A tryptophan two residues from the C-terminus is the landmark of this site, lying beside a largely hydrophobic helical surface. The target is a transglycosylase SLT domain-containing protein from Spirochaetota, possibly just one domain of it, and the binder is a 77-residue helical miniprotein.

Target: MMRSLGNYYLMDQVKTISKKHKLDPLLVTSVILSESSAYSFAVSYMNAKGLMQLMPETALAVAKGMKNGMYDKIKENPGLIYDPSINIELAVIHLKGMYQFVAKKQWDSALHIYNLSSYAFKKGQRNHSYVDGILKRVKKWKG

Starting binder: MARRRRRRIDRELNKTIDKLAEKIMGGELTNDERKEFLKILQALLERLKSSGFKNPEIIQRLQFLISLVQLILEARS

Structure prediction before any mutation:
């Protein structure tokens, strides 16, 4: 079930960011639902943060690669990772990067990597419950 | 008394929203059914806004579902 705190325009942000980075907004929405139930202040026991459950070190690495000042902003104010637009964009860049450069352009592999890590995936680890749940939801929505 | 009534109203609204969300997210609906649910959600949101209802969590849940249904309908068209 979904939860939301204080962001009136969440789906507009999902659409805009997903299209900017050429991802299916329904896929991004399905990941958000599986990761945080759409709760922008979600924090896991392992310190993954926000709508798409981004690890702080991943957020900083992605932000550094953006070369637009986001890295310095997050270093100065780590709470920015919880901001819906920042969380979604950093996570979408990460997910797309995994899809393109590690997952050989296969979405099931990209989602395994997103949930686990590139290292764990290469060692043969999988999280089928997570991946299949996300993809089945998108398939049902698209028909 | 007002606080007790407000909590009961919020609980009933959240139950209704949960039920609608389950149907929408379950993927068992036709496009015609999704359009009908969209009308129901939009009417509910309008009624709450026009009555001065202020619970932002409930408003946001409705807006999320409305936008999700619209996005699903766009993808299927």
């Amino acid at each position: 079930m979904m939860r939301s705190l204080g962001n009136y325009y969440l789906m507009d942000q999902v659409k805009t960011i997903s299209k900017k980075h050429k991802l299916d907004p329904l896929l991004v929405t399905s990941v958000i639902l599986s990761e945080s139930s759409a709760y922008s202040f979600a924090v896991s026991y392992m310190n993954a943060k926000g709508l798409m459950q981004l690890m702080p070190e991943t957020a900083l690495a992605v932000a550094k690669g953006m070369k637009n000042g986001m890295y310095d902003k997050i270093k100065e104010n780590p709470g920015l990772i919880y901001d819906p637009s920042i969380n979604i964009e950093l996570a979408v860049i990460h997910l797309k990067g995994m899809y393109q450069f590690v997952a050989k352009k296969q979405w099931d592999s990209a989602l395994h990597i997103y949930n686990l890590s590139s290292y764990a995936f290469k060692k043969g680890q999988r999280n089928h419950s997570y991946v299949d749940g996300i993809l089945k939801r998108v398939k049902k929505w698209k028909g | 008394m007002a606080r007790r009534r407000r909590r009961r109203i919020d609980r009933e609204l959240n139950k209704t929203i949960d039920k609608l969300a389950e149907k929408i997210m379950g993927g068992e609906l036709t496009n015609d059914e999704r359009k009908e649910f969209l009308k129901i959600l939009q009417a509910l949101l309008e009624r709450l806004k026009s009555s001065g209802f202020k619970n932002p969590e409930i408003i946001q849940r409705l807006q999320f579902l409305i936008s999700l249904v619209q996005l699903i309908l766009e993808a299927r068209s």

All structures and binding effects here are computer predictions, not measurements.

At the start, the binder's third helix makes most of the contacts, running from the target's Tyr8 past Met11 to Trp141. Each trial edits the best binder so far, called the parent. Edited residues always belong to the binder, and the residues they touch belong to the target.

Trial 1, Q63H/I72Y, replaces Gln63, which lies against the target's Tyr8, and Ile72, which rests on Trp141. The variant is predicted to bind far more weakly, and no reliable pose emerges. Tyrosine may be too bulky beside the tryptophan, though the histidine could also be responsible.

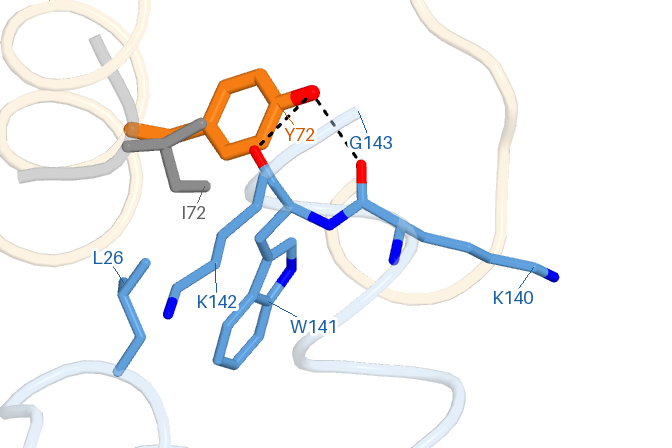
I72Y near the target's Leu26 and Trp141, with the old side chain gray, the new one orange and target residues blue. In every panel, a dashed line is a polar contact in that particular model; a bond that most other predictions lack is treated as absent in the text.

Trial 2, K49R/L65K, changes Lys49, which only grazes Tyr8, and Leu65, which has no lasting target contact. The modelled interaction gets weaker, and the binder's placement becomes uncertain. Putting a charge in place of leucine might disturb the binder's own helix packing.

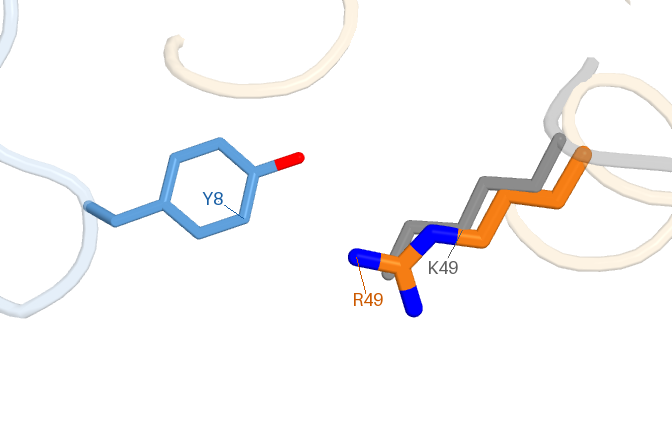
K49R, laid onto the parent's pose, near the target's Tyr8.

Trial 3, L20F/I72T, alters Leu20, which makes no regular contact with the target, and Ile72 on Trp141. This design is superior by the score and becomes the parent. Thr72 keeps the tryptophan contact, and Phe20 gains none. In the binder's first helix, Asn14 and Asp18 now reach the target's Tyr39, and Met25 reaches Arg137, although two third-helix contacts are lost. A small resettling of the helices could explain the gain.

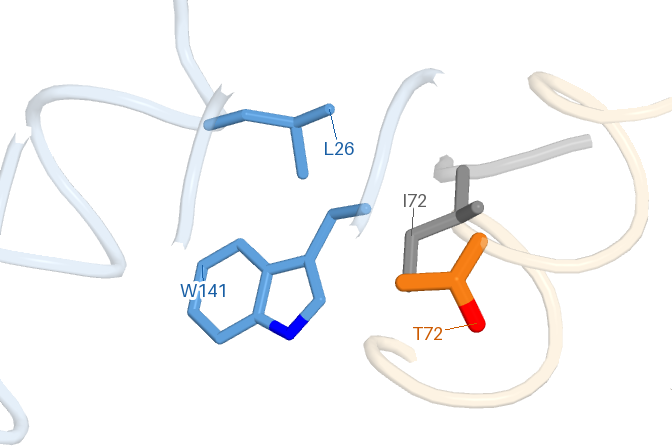
I72T beside the target's Leu26 and Trp141.

Trial 4, I59L/L68M, pairs Ile59, which has no stable target contact, with Leu68, which sits against Met11, Thr29 and Trp141. Predicted binding is much weaker. Met68 adds a contact with Leu33, but the binder's Leu71 loses Lys15 and its Arg76 loses Gly143. The longer side chain may nudge the end of the helix away.

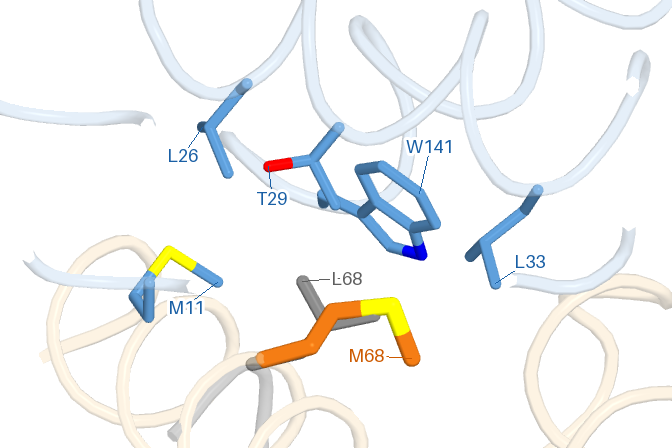
L68M among the target's Met11, Thr29, Leu33 and Trp141.

Trial 5, L68M/T72Q, changes Leu68 and Thr72, both neighbours of the target's Trp141. The result is far inferior by the score, with no dependable pose. Methionine at 68 has now appeared in two large losses, which casts suspicion on it without isolating it.

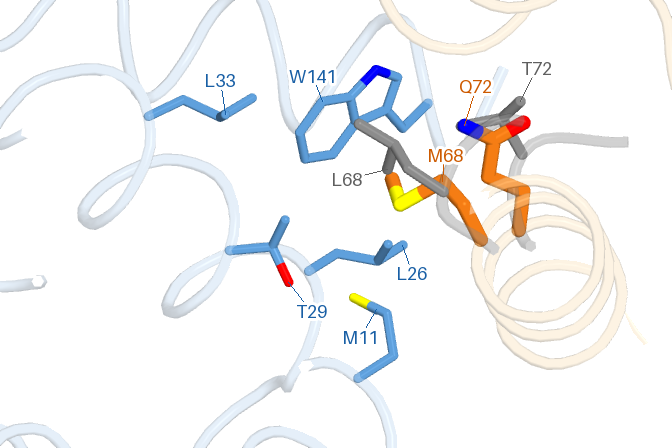
L68M and T72Q around the target's Leu26, Thr29 and Trp141.

In trial 6, E57H/Q60T, the outgoing Glu57 hydrogen-bonds to the backbone of Ser40, and Gln60 touches Leu10. The variant is predicted to bind more weakly. His57 finds no steady partner, Thr60 meets Asn7 and Tyr8 instead, and the first helix loses its contacts with Tyr39 and Arg137. The longer polar side chains probably help position this end of the binder.

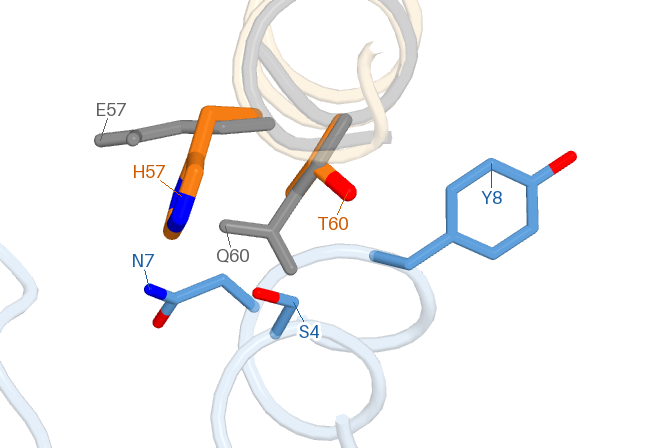
Q60T and E57H near the target's Ser4, Asn7 and Tyr8, with the parent laid onto the new pose.

Trial 7, S67I/L71W, enlarges Ser67, which touches Met11, and Leu71, which lies on Met11, Lys15 and Leu26. The modelled interaction weakens sharply, and the binder has no well-defined position. Two larger groups on one helix face plausibly crowd the target's Met11.

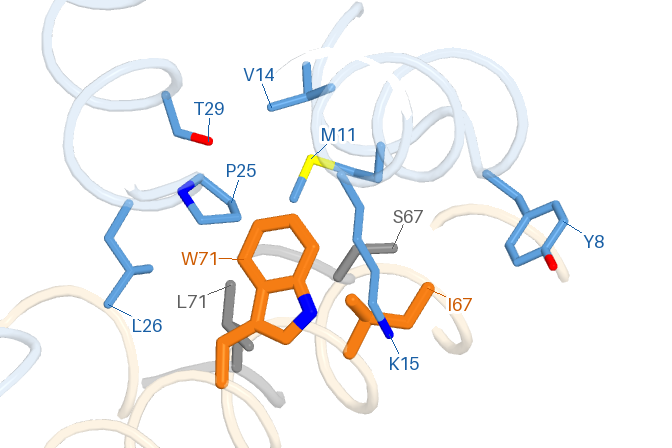
L71W and S67I near the target's Met11, Lys15 and Leu26.

Trial 8, D18E/M25I, concerns the first helix, where Asp18 hydrogen-bonds to Tyr39 and Met25 contacts Leu33 and Arg137. The score is about level, so the parent stays. The pose shifts: Glu18 lets go of Tyr39, while Ile25 keeps Leu33 and makes a backbone hydrogen bond to Trp141. Gains and losses seem to cancel.

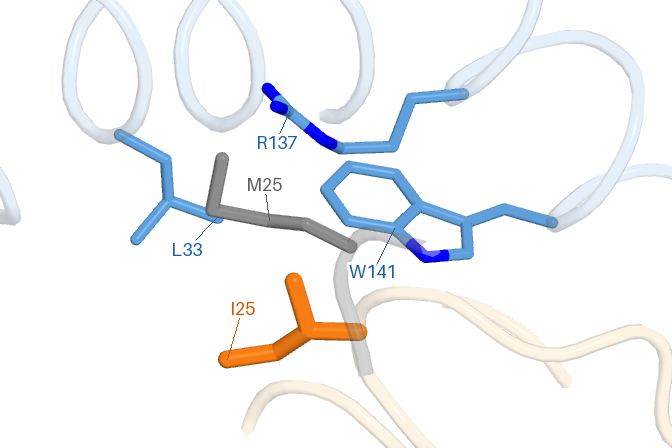
M25I beside the target's Leu33, Arg137 and Trp141.

Trial 9, R61Y/F64H, replaces two well-connected residues. Arg61 lies along Ala38 and hydrogen-bonds to Tyr39 and the Ser37 backbone, while Phe64 nestles among Leu10, Met11, Thr29, Ile32, Leu33 and Ala38. Binding is predicted to be far weaker, with no convincing pose. Histidine likely suits this greasy pocket poorly, and tyrosine cannot reproduce arginine's several hydrogen-bond donors.

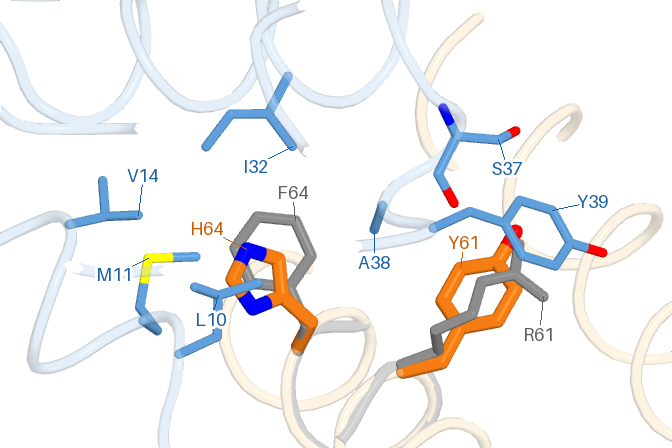
F64H and R61Y, laid onto the parent's pose, near the target's Leu10, Ile32, Ser37 and Tyr39.

Trial 10, L68Y/R76S, swaps Leu68, between Met11, Thr29 and Trp141, and Arg76, which touches Gly143 and hydrogen-bonds to the Lys140 backbone. By the score it is greatly inferior, and its docking is unresolved. The ring may not fit at 68, and serine is probably too short to reach the target's tail.

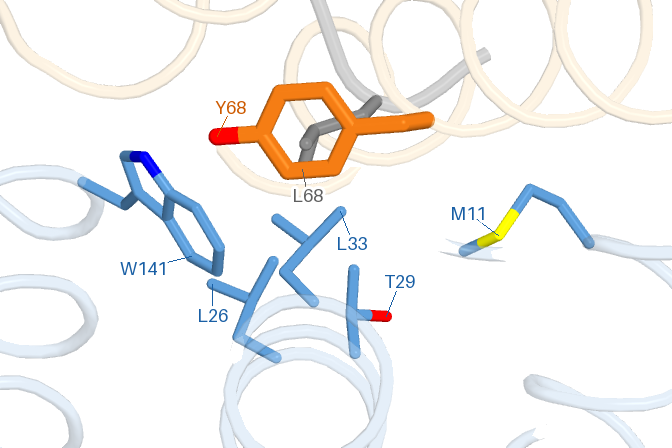
L68Y among the target's Met11, Thr29, Leu33 and Trp141.

Trial 11, M25W/R61Q, exchanges Met25, on Leu33 and Arg137, and Arg61, on the loop from Ser37 to Tyr39. The modelled interaction becomes much weaker, leaving no trustworthy pose. Either the tryptophan's bulk or glutamine's shorter reach could account for it.

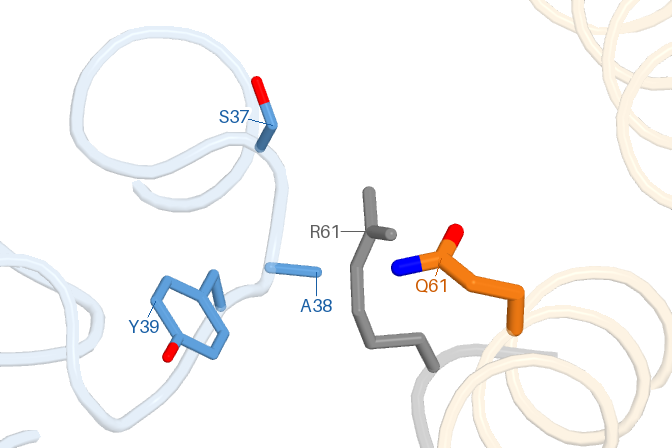
R61Q facing the target's Ser37, Ala38 and Tyr39.

Trial 12, I24L/F64W, alters Ile24, which makes a backbone hydrogen bond with Trp141, and Phe64 in its pocket. The design is expected to bind far more weakly and does not settle into a clear pose. Leucine retains the same backbone groups, so an oversized ring at 64 is the likelier cause.

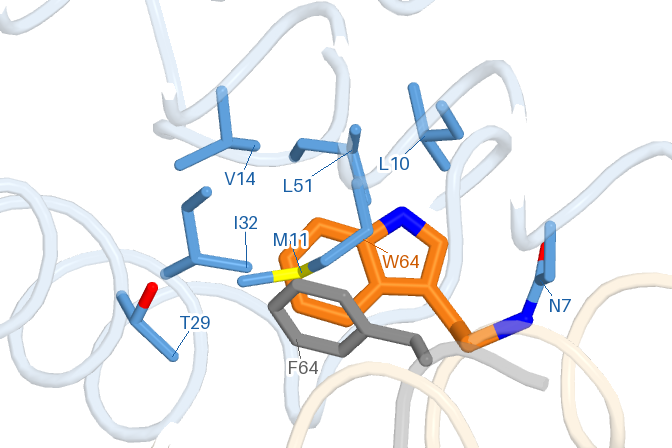
F64W among the target's Leu10, Met11, Thr29 and Ile32.

Trial 13, P56E/F64M, combines Pro56, which has no persistent target contact, with the pocket residue Phe64. This variant is far inferior by the score and cannot be placed reliably. Methionine is hydrophobic but may fill the space less well than a flat ring, and losing proline could also affect the start of the helix.

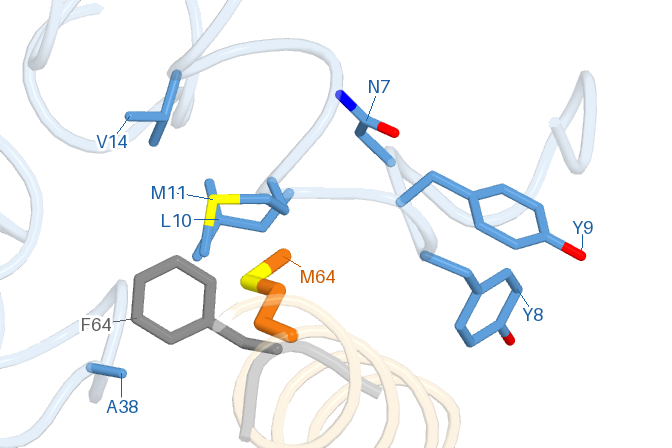
F64M, laid onto the parent's pose, near the target's Leu10, Met11 and Ala38.

Trial 14, S67N/L68I, edits Ser67, on Met11, and Leu68, on Met11, Thr29 and Trp141. Predicted binding is essentially unchanged, and the parent is retained. Both new residues keep those contacts, and Ile68 picks up Leu33 as the binder's Phe64 loses it. Position 68 apparently tolerates a compact side chain branched near the backbone.

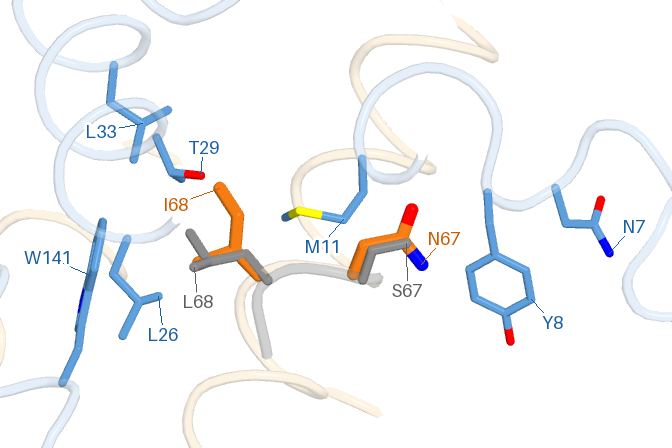
L68I and S67N near the target's Met11, Thr29, Leu33 and Trp141.

Trial 15, E57M/S67N, takes away Glu57, bonded to the Ser40 backbone, and Ser67, against Met11. The modelled interaction gets weaker. Asn67 stays on Met11, but Met57 turns to Leu5, the pose shifts, and first-helix contacts with Tyr39 and Arg137 disappear. Since Asn67 was tolerated in trial 14, loss of the glutamate is the stronger suspect.

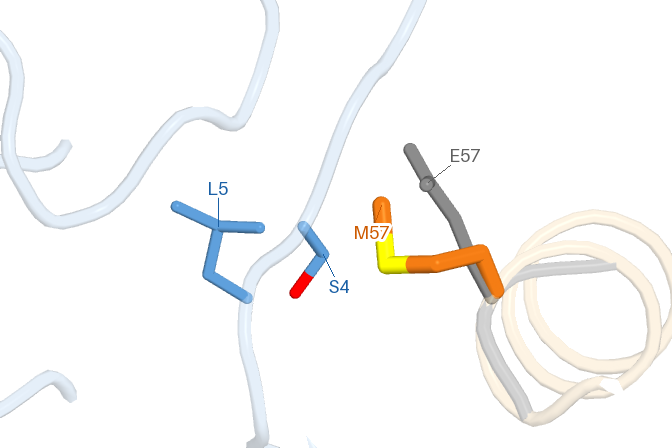
E57M near the target's Ser4 and Leu5, with the parent laid onto the new pose.

Trial 16, D18I/F64L, removes Asp18, the partner of Tyr39, and the Phe64 ring from the pocket by Leu10 and Ile32. Much weaker binding is predicted, with no credible pose. Isoleucine cannot make the side-chain hydrogen bond, and leucine may leave the pocket underfilled.

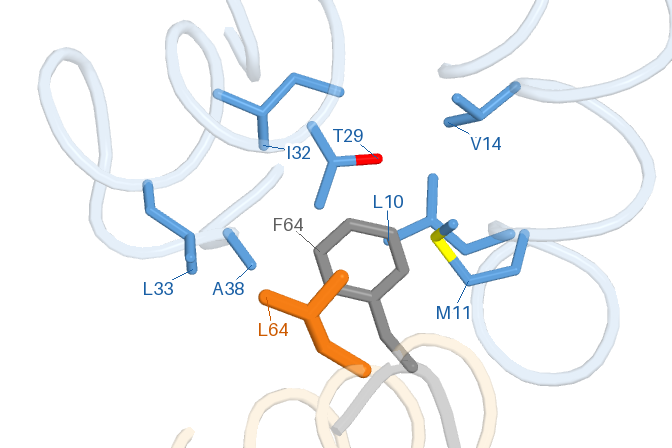
F64L among the target's Leu10, Met11, Ile32 and Leu33.

Trial 17, I59Y/L68T, changes Ile59, without a steady target partner, and Leu68, against Met11, Thr29 and Trp141. It is predicted to bind far more tightly and becomes the parent. Tyr59 makes no lasting target contact, and Thr68 keeps only Thr29 and Trp141. Meanwhile the binder's Arg34 hydrogen-bonds to the backbone of Lys140 and Trp141, and its Met25 makes a backbone hydrogen bond with Arg137. A smaller residue at 68 may let the binder seat closer, though Tyr59 could contribute indirectly.

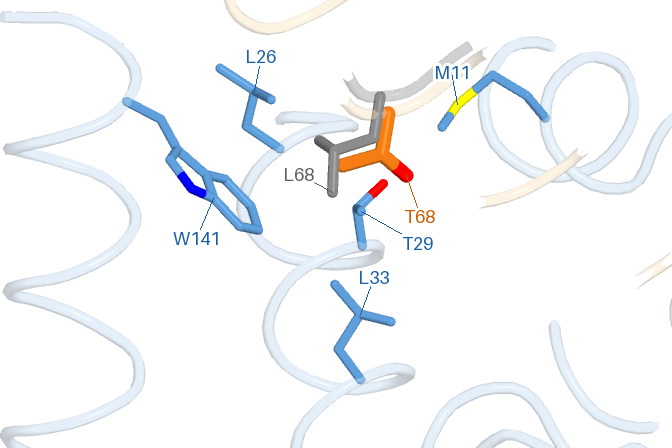
L68T among the target's Met11, Thr29, Leu33 and Trp141.

Trial 18, M25Q/F64Y, substitutes Met25, on Leu33 and Arg137, and Phe64, in the hydrophobic pocket. The modelled interaction is far weaker, and the pose is indeterminate. Both edits bring polar groups to the surface around Leu33, where burying them is probably costly.

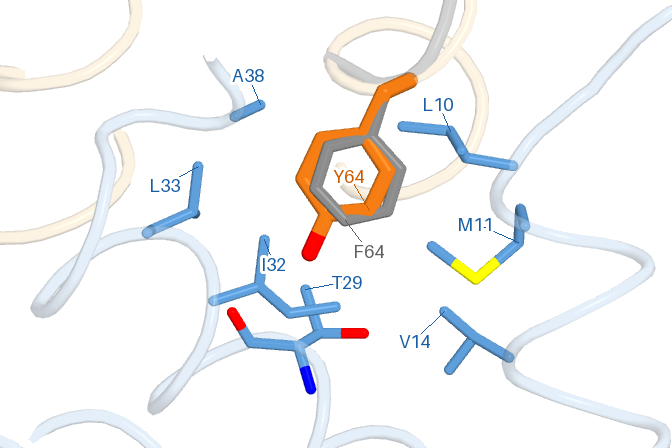
F64Y, laid onto the parent's pose, among the target's Leu10, Thr29, Ile32 and Leu33.

Trial 19, S67D/T72I, changes Ser67, on Met11, and Thr72, on Trp141, returning position 72 to isoleucine. The variant is superior by the score and is kept. Both contacts persist, and the binder's Leu71 gains Pro25 while its Arg76 gains Trp141. However, the hydrogen bonds from the binder's Arg34 and the contact of its Thr68 with Trp141 vanish. Isoleucine may cover the tryptophan better, but the contacts do not clearly explain the gain.

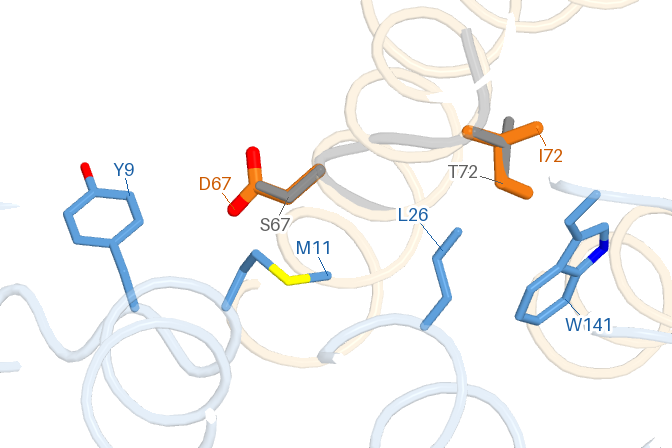
T72I and S67D near the target's Tyr9, Met11, Leu26 and Trp141.

This design is the best overall. It carries L20F/I59Y/S67D/L68T, has a confidently modelled interface, and is predicted to bind far more tightly than the starting binder.

Final binder: MARRRRRRIDRELNKTIDKFAEKIMGGELTNDERKEFLKILQALLERLKSSGFKNPEIYQRLQFLIDTVQLILEARS

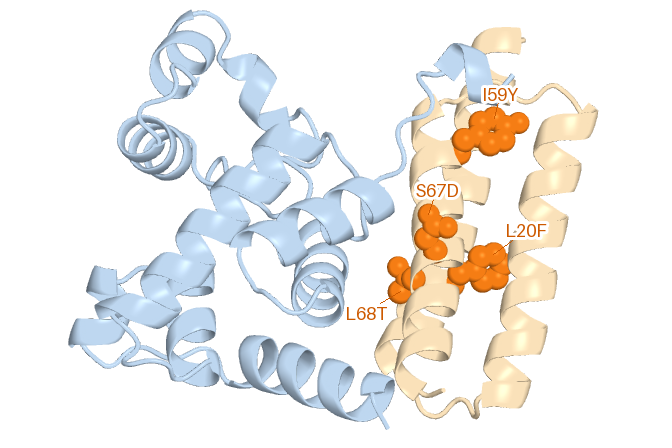
The final complex, with the target pale blue, the binder pale orange and side chains that differ from the start as orange spheres.

Because edits came in pairs, the lesson for any one position is an inference. The predictions most consistently favor phenylalanine at binder position 64, in the target's pocket of Leu10, Met11, Thr29, Ile32, Leu33 and Ala38. Every variant with histidine, tryptophan, methionine, leucine or tyrosine there loses its pose. Further along that helix, they favor a small polar residue at 67, a short branched residue such as threonine at 68, leucine at 71 against Met11, Pro25 and Leu26, and isoleucine or threonine at 72 against Trp141.

Around this core, the predictions favor keeping the binder's Arg61 on the Ser37 to Tyr39 loop, its Glu57 and Gln60 near Ser40 and Phe41, and its Arg76 at the target's tail. At 25, methionine or isoleucine serves to cover Leu33. The things to avoid are large rings at 25, 68, 71 and 72, methionine at 68, and polar groups in the phenylalanine's pocket.